The target is a DUF35 domain-containing protein from Actinomycetaceae: MATPVWVTGDIIAITYPGAPGGNGAHTPEVRIAVETTAGLLTLIFQGRRTIDCVRVGDRIRARIVPLRRRGVLVAYNPEYIVL

The starting antibody Fv, with heavy (HC) and light (LC) chains each numbered sequentially: VH: EVQLVESGGGLIQPGGSLRLSCAASGLFNSYLAYSWVRQAPGKGLEWVSVINFSGKTHYADSVKGRFTISRDNSKNTLYLQMNSLRAEDTAVYYCARPDIISMSWGQGTLVTVSS VL: DIQMTQSPSSLSASVGDRVTITCQASQDIGRDLNWYQQKPGKAPKLLIYDATSLQTGVPSRFSGSGSGTDFTFTISSLQPEDIATYYCQQTYEPPLTFGQGTRLEIK

Modelled complex:
């Protein structure tokens, strides 16, 4: 089991889900791209269409279980603190 | 697992230029940051420069304006262009690839700046 | 820039002793701190990341503690192979500064 770690970085992009699909609901996701001193980290918040009090340019600290997908470090529904 | 191998070090006179190279087996991962760290003989580690995944660069004040970090993803190679070299730049230069829970270092290449 | 003040600069201890090295950051860096071991003629080796997490393959006698500005590195029972210089490094923001190092010797 991978041990959770705290990672700090700057938010460089936030991607919001589009309008709900007409024929079927897809679980909405908010994706936050974070530039860290080790590279790109993508935070993925499932089940949300928005995320409050988070903006591009904010510094964020997230508690992640490291998972690499296609070379990118990703974390699902992490605990976080905006600094 | 990545292996890093530096090259390009040598003896150069003050005011001269050198370009260091760091070849890596894993640099196809364009989402990582890459760094140079140096160590003067008998002294501690000094961070020199980083290039982030976005291409943004940062430099220690002691080298700003004289050194340029760059990378060529097609060649899996990180570079450090060192201009206007000074005696105090004499050091072993390491390339390093931090990866959240790990750290890869090269073996180092010696740069000696002396008349 | 974040200053990293490491203490002591050198240290002698006997095999079996508990060894403690400290590192102080000039501002709150959370847990963004690594500890490295370096033996003469070799590249540094990561021992501890995220202030407290032991790197794979590192013996359990090594540990780290602290958060914010004050950090401690401990060797619970010094072994002969632990002769090295130890460095802390903040990983919070560039420039990613190192402490000045602690040279550890066996009495």
């Amino acid at each position: 089991m991978a041990t959770p770690v705290w990672v700090t970085g700057d938010i460089i992009a936030i991607t919001y889900p589009g309008a709900p699909g007409g024929n079927g609901a897809h679980t909405p996701e908010v994706r936050i791209a974070v530039e860290t001193t080790a590279g790109l980290l993508t935070l993925i918040f499932q089940g949300r269409r928005t995320i409050d009090c988070v903006r591009v340019g904010d510094r964020i600290r997230a508690r992640i279980v490291p998972l690499r997908r296609r070379g990118v470090l990703v974390a699902y529904n992490p605990e976080y603190i905006v600094l | 697992e990545v292996q890093l191998v530096e090259s390009g070090g040598g003896l150069i006179q003050p005011g001269g230029s050198l370009r260091l190279s760091c070849a890596a087996s894993g640099l196809f991962n364009s989402y990582l940051a890459y760094s140079w760290v140096r160590q003067a003989p008998g002294k501690g580690l000094e961070w020199v420069s980083v290039i982030n995944f976005s291409g943004k660069t940062h430099y220690a004040d002691s080298v700003k304006g004289r050194f340029t970090i760059s990378r060529d993803n097609s060649k899996n190679t990180l570079y450090l262009q060192m201009n206007s070299l000074r005696a105090e730049d004499t050091a072993v230069y390491y390339c390093a690839r931090p990866d959240i829970i790990s750290m890869s270092w090269g073996q180092g290449t010696l740069v000696t700046v002396s008349s | 820039d974040i200053q990293m003040t490491q203490s002591p600069s050198s240290l002698s201890a006997s095999v079996g002793d508990r060894v403690t090295i400290t590192c102080q950051a000039s501002q709150d860096i959370g847990r963004d701190l690594n500890w490295y071991q370096q033996k003469p003629g070799k590249a540094p080796k990561l021992l501890i990341y995220d202030a407290t997490s032991l790197q794979t393959g590192v013996p359990s006698r090594f540990s780290g503690s602290g958060s914010g500005t004050d950090f401690t590195f401990t060797i619970s029972s010094l072994q002969p192979e632990d002769i090295a210089t130890y460095y802390c490094q903040q990983t919070y923001e560039p420039p990613l500064t190192f402490g000045q190092g602690t040279r550890l010797e066996i009495k």

Every structure and binding outcome here is a computed prediction, not a measurement.

## Mutant 1

Tyrosine in place of HC Asn29, in CDR-H1, is predicted to diminish binding. The ring rests against target Arg68 but gives up asparagine's hydrogen bond to the target's Gly71 backbone. HC Ser54 also loses its bond to target Glu35, suggesting a wider disturbance.

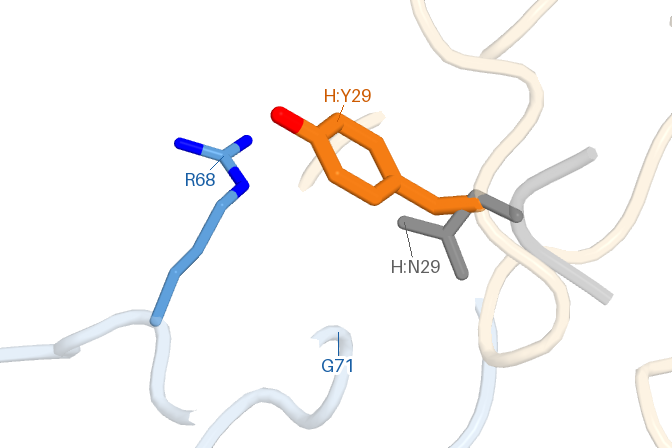
Tyrosine (orange) in place of HC Asn29 (gray), with target Arg68 and Gly71 (blue). These views use one predicted model apiece and draw its polar contacts as dashes; the text goes by what most predictions agree on, which may be fewer bonds.

## Mutant 2

Serine in place of HC Tyr31 ranks about level and is not kept. Both residues touch target Leu40 and bond to its backbone. Serine loses packing against target Gly71 and Val72, but a new hydrogen bond to the Gly71 backbone may compensate.

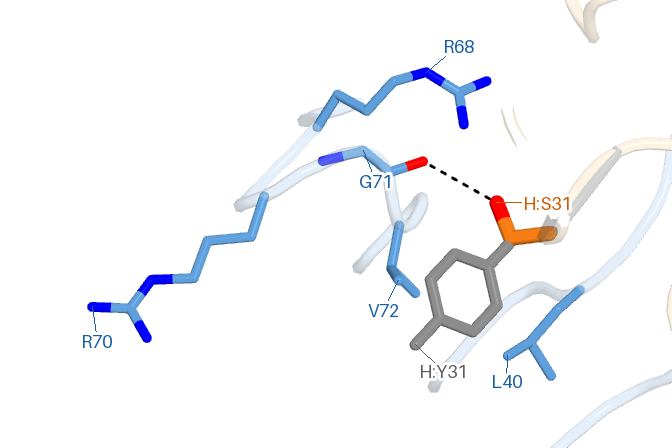
Serine in place of HC Tyr31, with target Leu40, Gly71 and Val72.

## Mutant 3

Phenylalanine in place of both HC Tyr31 and HC Ser54, lysine in place of LC Arg31 and tyrosine in place of LC Thr91 give a predicted loss. HC Phe31 preserves tyrosine's contacts. However, HC Phe54 trades a hydrogen bond with target Glu35 for contact with target Ile12, and LC Lys31 largely releases target Trp6. Either could contribute.

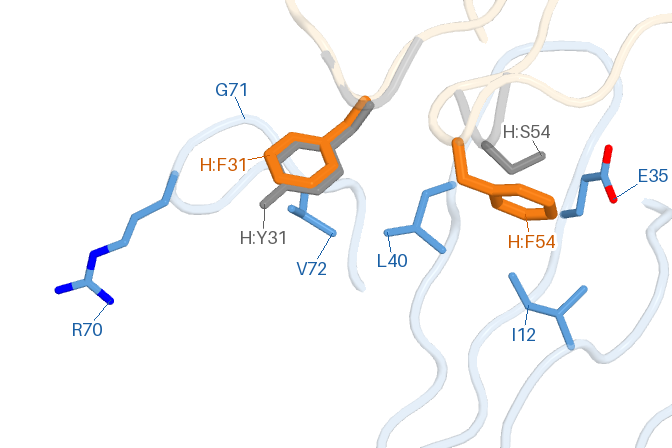
Phenylalanine in place of HC Tyr31 and Ser54, with target Ile12, Glu35 and Leu40.

## Mutant 4

Tyrosine in place of HC Phe28 is predicted to boost binding, making this the best design so far. Neither residue steadily contacts the target from this CDR-H1 position, so the contacts leave the gain unexplained.

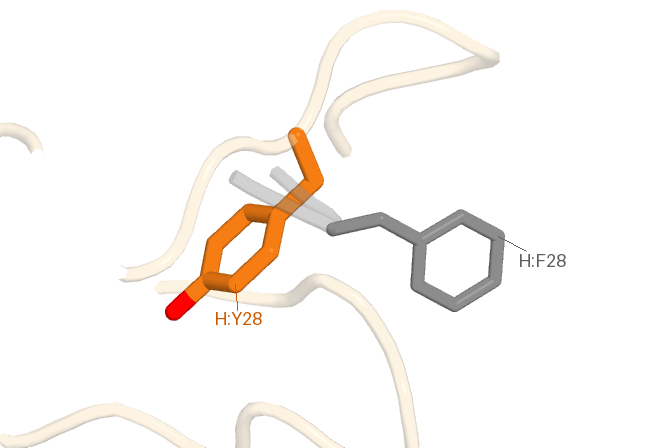
Tyrosine in place of HC Phe28, with no target residue near enough to draw.

## Mutant 5

Proline in place of HC Leu32 ranks far below the best design so far. Leucine only grazes the target, yet its replacement separates HC Asn29 and Tyr31 from target Gly71. Proline's constrained backbone probably reshapes CDR-H1.

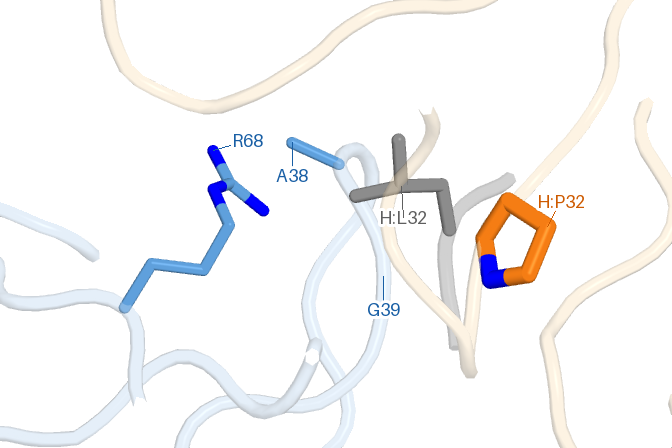
Proline in place of HC Leu32, with target Ala38, Gly39 and Arg68.

## Mutant 6

Threonine in place of HC Ser54, in CDR-H2, leaves predicted binding essentially unchanged, so serine stays. Both carry a hydroxyl, and both hydrogen-bond to target Glu35.

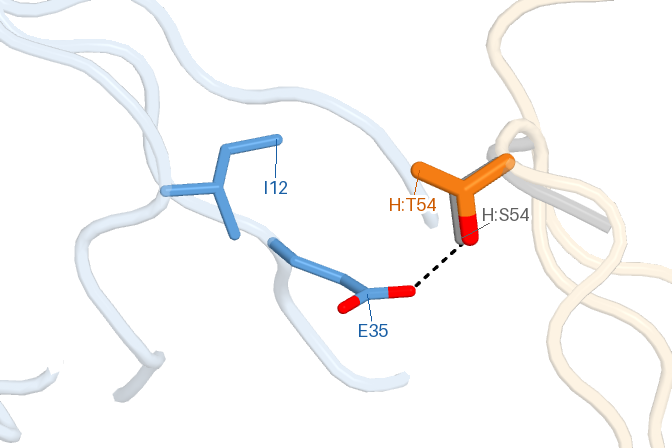
Threonine in place of HC Ser54, with target Ile12 and Glu35.

## Mutant 7

With histidine in place of HC Tyr31, and threonine, asparagine and glycine in place of LC Ile29, Asp50 and Thr91 respectively, this mutant ranks lower. LC positions 50 and 91 retain their contacts, but HC His31 loses target Gly71 and LC Tyr49 loses target Val5. A new salt bridge from LC Asp28 to target Arg61 apparently cannot compensate.

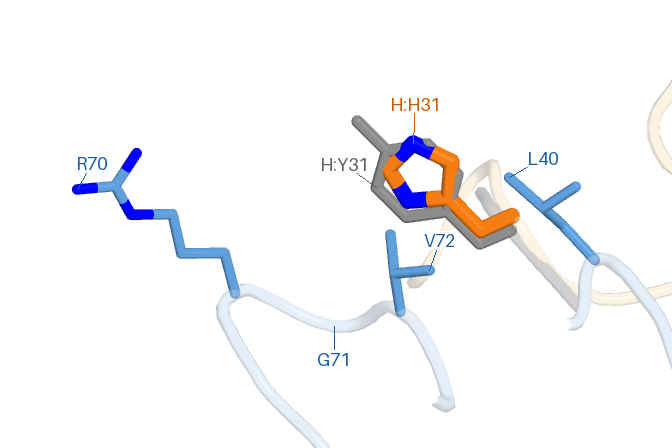
Histidine in place of HC Tyr31, with target Leu40, Gly71 and Val72.

## Mutant 8

Leucine in place of HC Tyr31, LC Ser53 and LC Thr91, plus proline in place of LC Tyr92, brings a large predicted loss. Although LC Leu53 gains packing with target Thr3, HC Leu31 no longer lies against target Leu40 or Gly71. LC Pro92 holds target Arg59 only through its backbone. Removing both tyrosines plausibly costs too much contact surface.

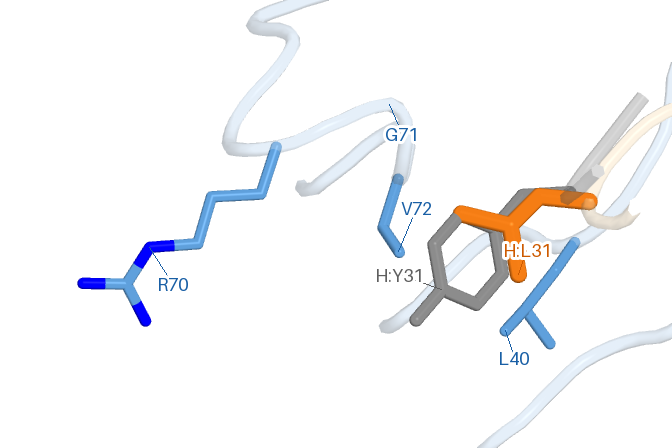
Leucine in place of HC Tyr31, with target Leu40, Gly71 and Val72.

## Mutant 9

Asparagine in place of HC Lys56, with leucine, isoleucine and lysine in place of LC Ile29, Thr91 and Tyr92, is predicted to diminish binding sharply. The salt bridge from HC Lys56 to target Glu35 disappears, as does LC Tyr92's packing against target Thr8 and Arg59. Lysine may also be an unfavorable neighbor for that positively charged arginine.

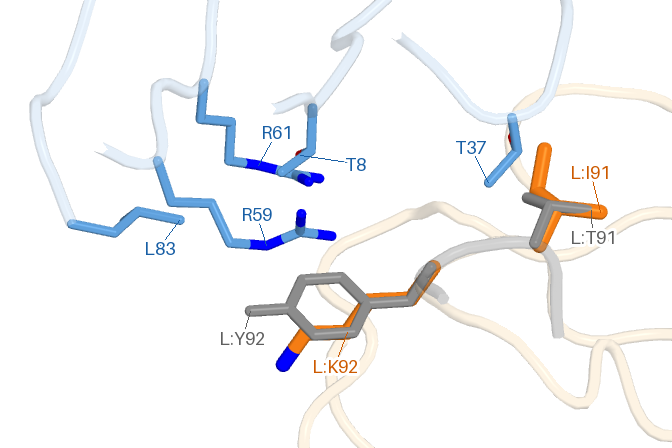
Lysine and isoleucine in place of LC Tyr92 and Thr91, with target Thr8, Thr37 and Arg59.

## Mutant 10

Lysine and leucine in place of HC Tyr31 and Ile101, with threonine and glutamate in place of LC Tyr49 and Asp50, rank far lower. The longer LC Glu50 reaches target Thr8 and Arg61, but both mutated LC positions lose target Val5. HC Lys31 loses packing with target Leu40 and Gly71, while HC Ala33 detaches from target Ala38. New polar contacts seem insufficient to offset these losses.

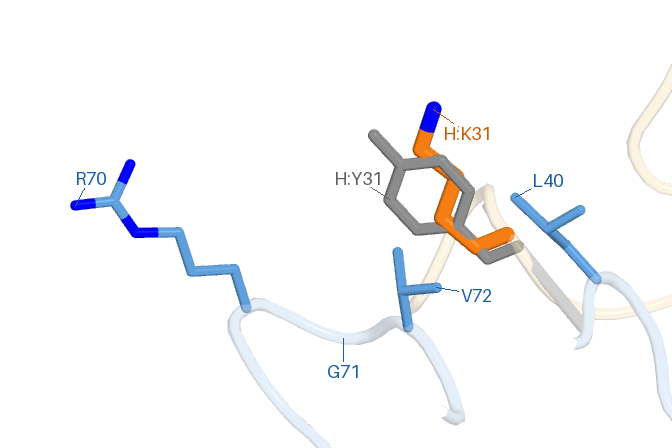
Lysine in place of HC Tyr31, with target Leu40, Gly71 and Val72.

## Mutant 11

Arginine in place of HC Tyr31 produces a large predicted loss by itself. The backbone bond to target Leu40 survives, but packing remains only with target Val72. Since serine is tolerated here, engaging both Leu40 and Gly71 on the target appears to matter more than having a ring.

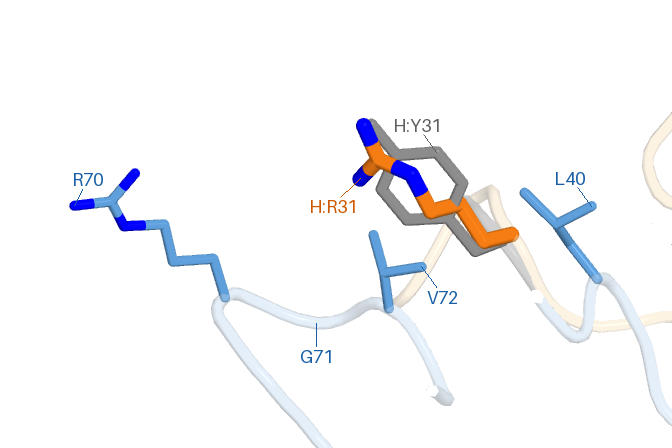
Arginine in place of HC Tyr31, with target Leu40, Gly71 and Val72.

## Mutant 12

Proline and leucine in place of HC Ala33 and Phe53, with valine and glutamate in place of LC Asp32 and Asp50, rank far lower. The modelled complex is too uncertain to assign new contacts. Chemically, proline lacks the amide hydrogen that alanine may donate to target Ala38, and valine cannot reproduce aspartate's hydrogen bond to target Thr8.

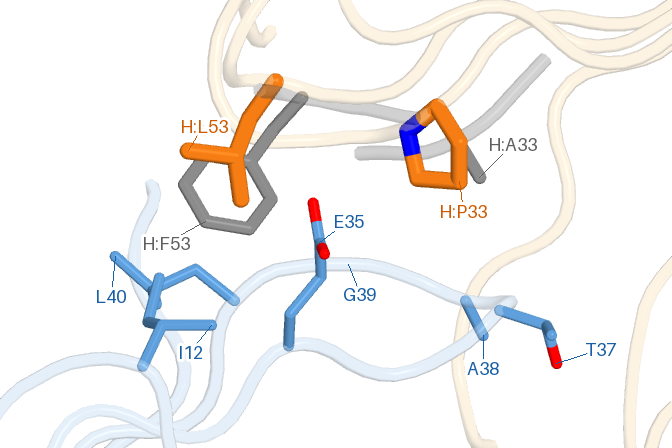
Leucine and proline in place of HC Phe53 and Ala33, with target Ile12, Ala38 and Leu40.

## Mutant 13

Leucine in place of HC Asn52 yields a predicted gain and joins HC Tyr28 in the best design so far. Leucine still lies against target Glu35 but drops the hydrogen bond to the target's Thr36 backbone. HC Ser54 adds a backbone bond to target Glu35, so CDR-H2 may settle more favorably, despite some lost packing at HC Phe53.

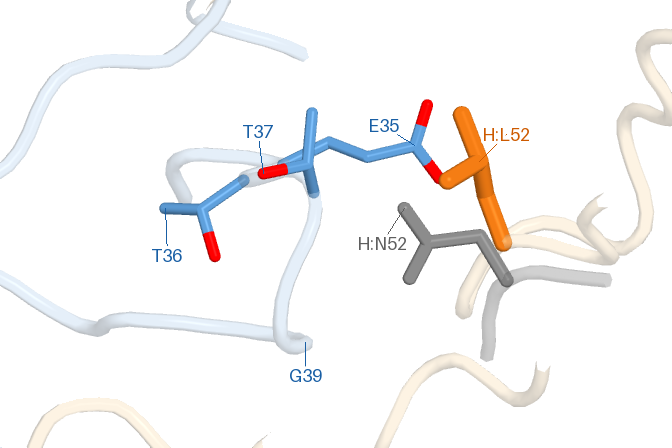
Leucine in place of HC Asn52, with target Glu35 and Thr36.

## Mutant 14

Serine, glutamine and arginine in place of HC Ala33, Leu52 and Phe53, with glycine in place of LC Ser53, are predicted to diminish binding greatly. Serine and glutamine add hydrogen bonds to the target backbone at Thr37 and Thr36. Arginine, however, abandons phenylalanine's contacts with target Ile12 and Leu40, a hydrophobic patch probably ill suited to a charge.

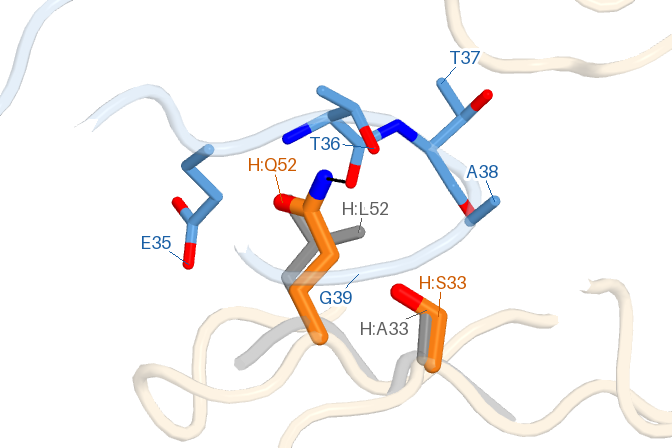
Serine and glutamine in place of HC Ala33 and Leu52, with target Glu35, Thr36, Thr37 and Ala38.

## Mutant 15

Asparagine and tyrosine in place of HC Leu32 and Phe53, with phenylalanine and isoleucine in place of LC Gly30 and Thr91, rank higher, and all are carried forward. HC Asn32 adds a hydrogen bond to the target's Ala38 backbone. LC Phe30 covers target Arg61 and Leu83, where glycine offers almost no contact. HC Tyr53 and LC Ile91 preserve existing interactions, while LC Asp32 and Glu93 gain salt bridges to target Arg61 and Arg59 respectively. No single mutation can take the credit.

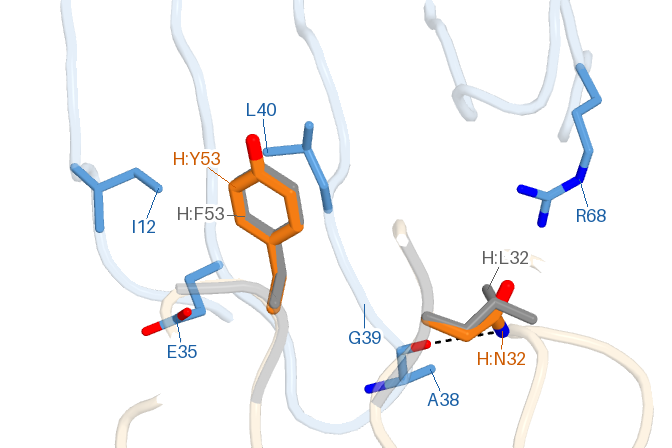
Tyrosine and asparagine in place of HC Phe53 and Leu32, with target Ile12, Ala38 and Leu40.

## Mutant 16

Valine, tryptophan and tyrosine in place of HC Ala33, Tyr53 and Asp99, with phenylalanine in place of LC Leu96, give a predicted loss. Removing aspartate costs CDR-H3 its salt bridge to target Arg68. HC positions 31 and 33 also lose their backbone bonds to target Leu40 and Ala38, perhaps because the added bulk displaces CDR-H1.

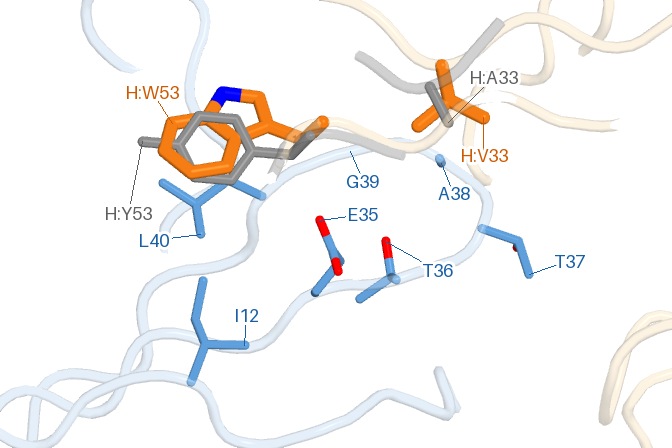
Tryptophan and valine in place of HC Tyr53 and Ala33, with target Ile12, Ala38 and Leu40.

## The final design

Mutant 15 is the overall best, ranking far above the start. It carries HC Tyr28, Asn32, Leu52 and Tyr53, plus LC Phe30 and Ile91: VH: EVQLVESGGGLIQPGGSLRLSCAASGLYNSYNAYSWVRQAPGKGLEWVSVILYSGKTHYADSVKGRFTISRDNSKNTLYLQMNSLRAEDTAVYYCARPDIISMSWGQGTLVTVSS VL: DIQMTQSPSSLSASVGDRVTITCQASQDIFRDLNWYQQKPGKAPKLLIYDATSLQTGVPSRFSGSGSGTDFTFTISSLQPEDIATYYCQQIYEPPLTFGQGTRLEIK

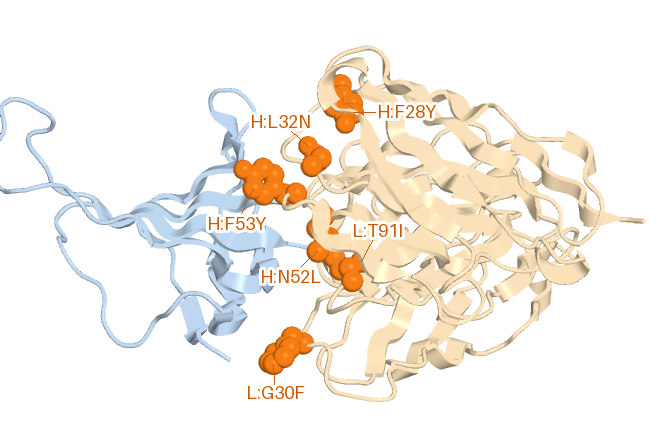
The final complex, with the target pale blue, the binder pale orange and mutated side chains as orange spheres.

## What the target wants

The predictions favor a CDR-H1 that pairs backbone to backbone with target Ala38 and Leu40. That arrangement suits a small HC Ala33, asparagines at HC 29 and 32, and tyrosine or serine at HC 31. Nearby, they favor leucine at HC 52, phenylalanine or tyrosine at HC 53 against target Ile12 and Leu40, and a small hydroxyl side chain at HC 54 for target Glu35.

Acidic HC Asp99, LC Asp32 and LC Glu93 complement the target's arginines, while aromatic LC Phe30 and Tyr92 rest against target Arg61 and Arg59. Hydrophobic HC Ile100 covers target Val5, Val7 and Leu73.

The clearest things to avoid are arginine at HC 31, proline at HC 32 and tyrosine at HC 29. Combined mutants also argue, less directly, against positive charge at HC 53 and against removing HC Asp99 or LC Tyr92.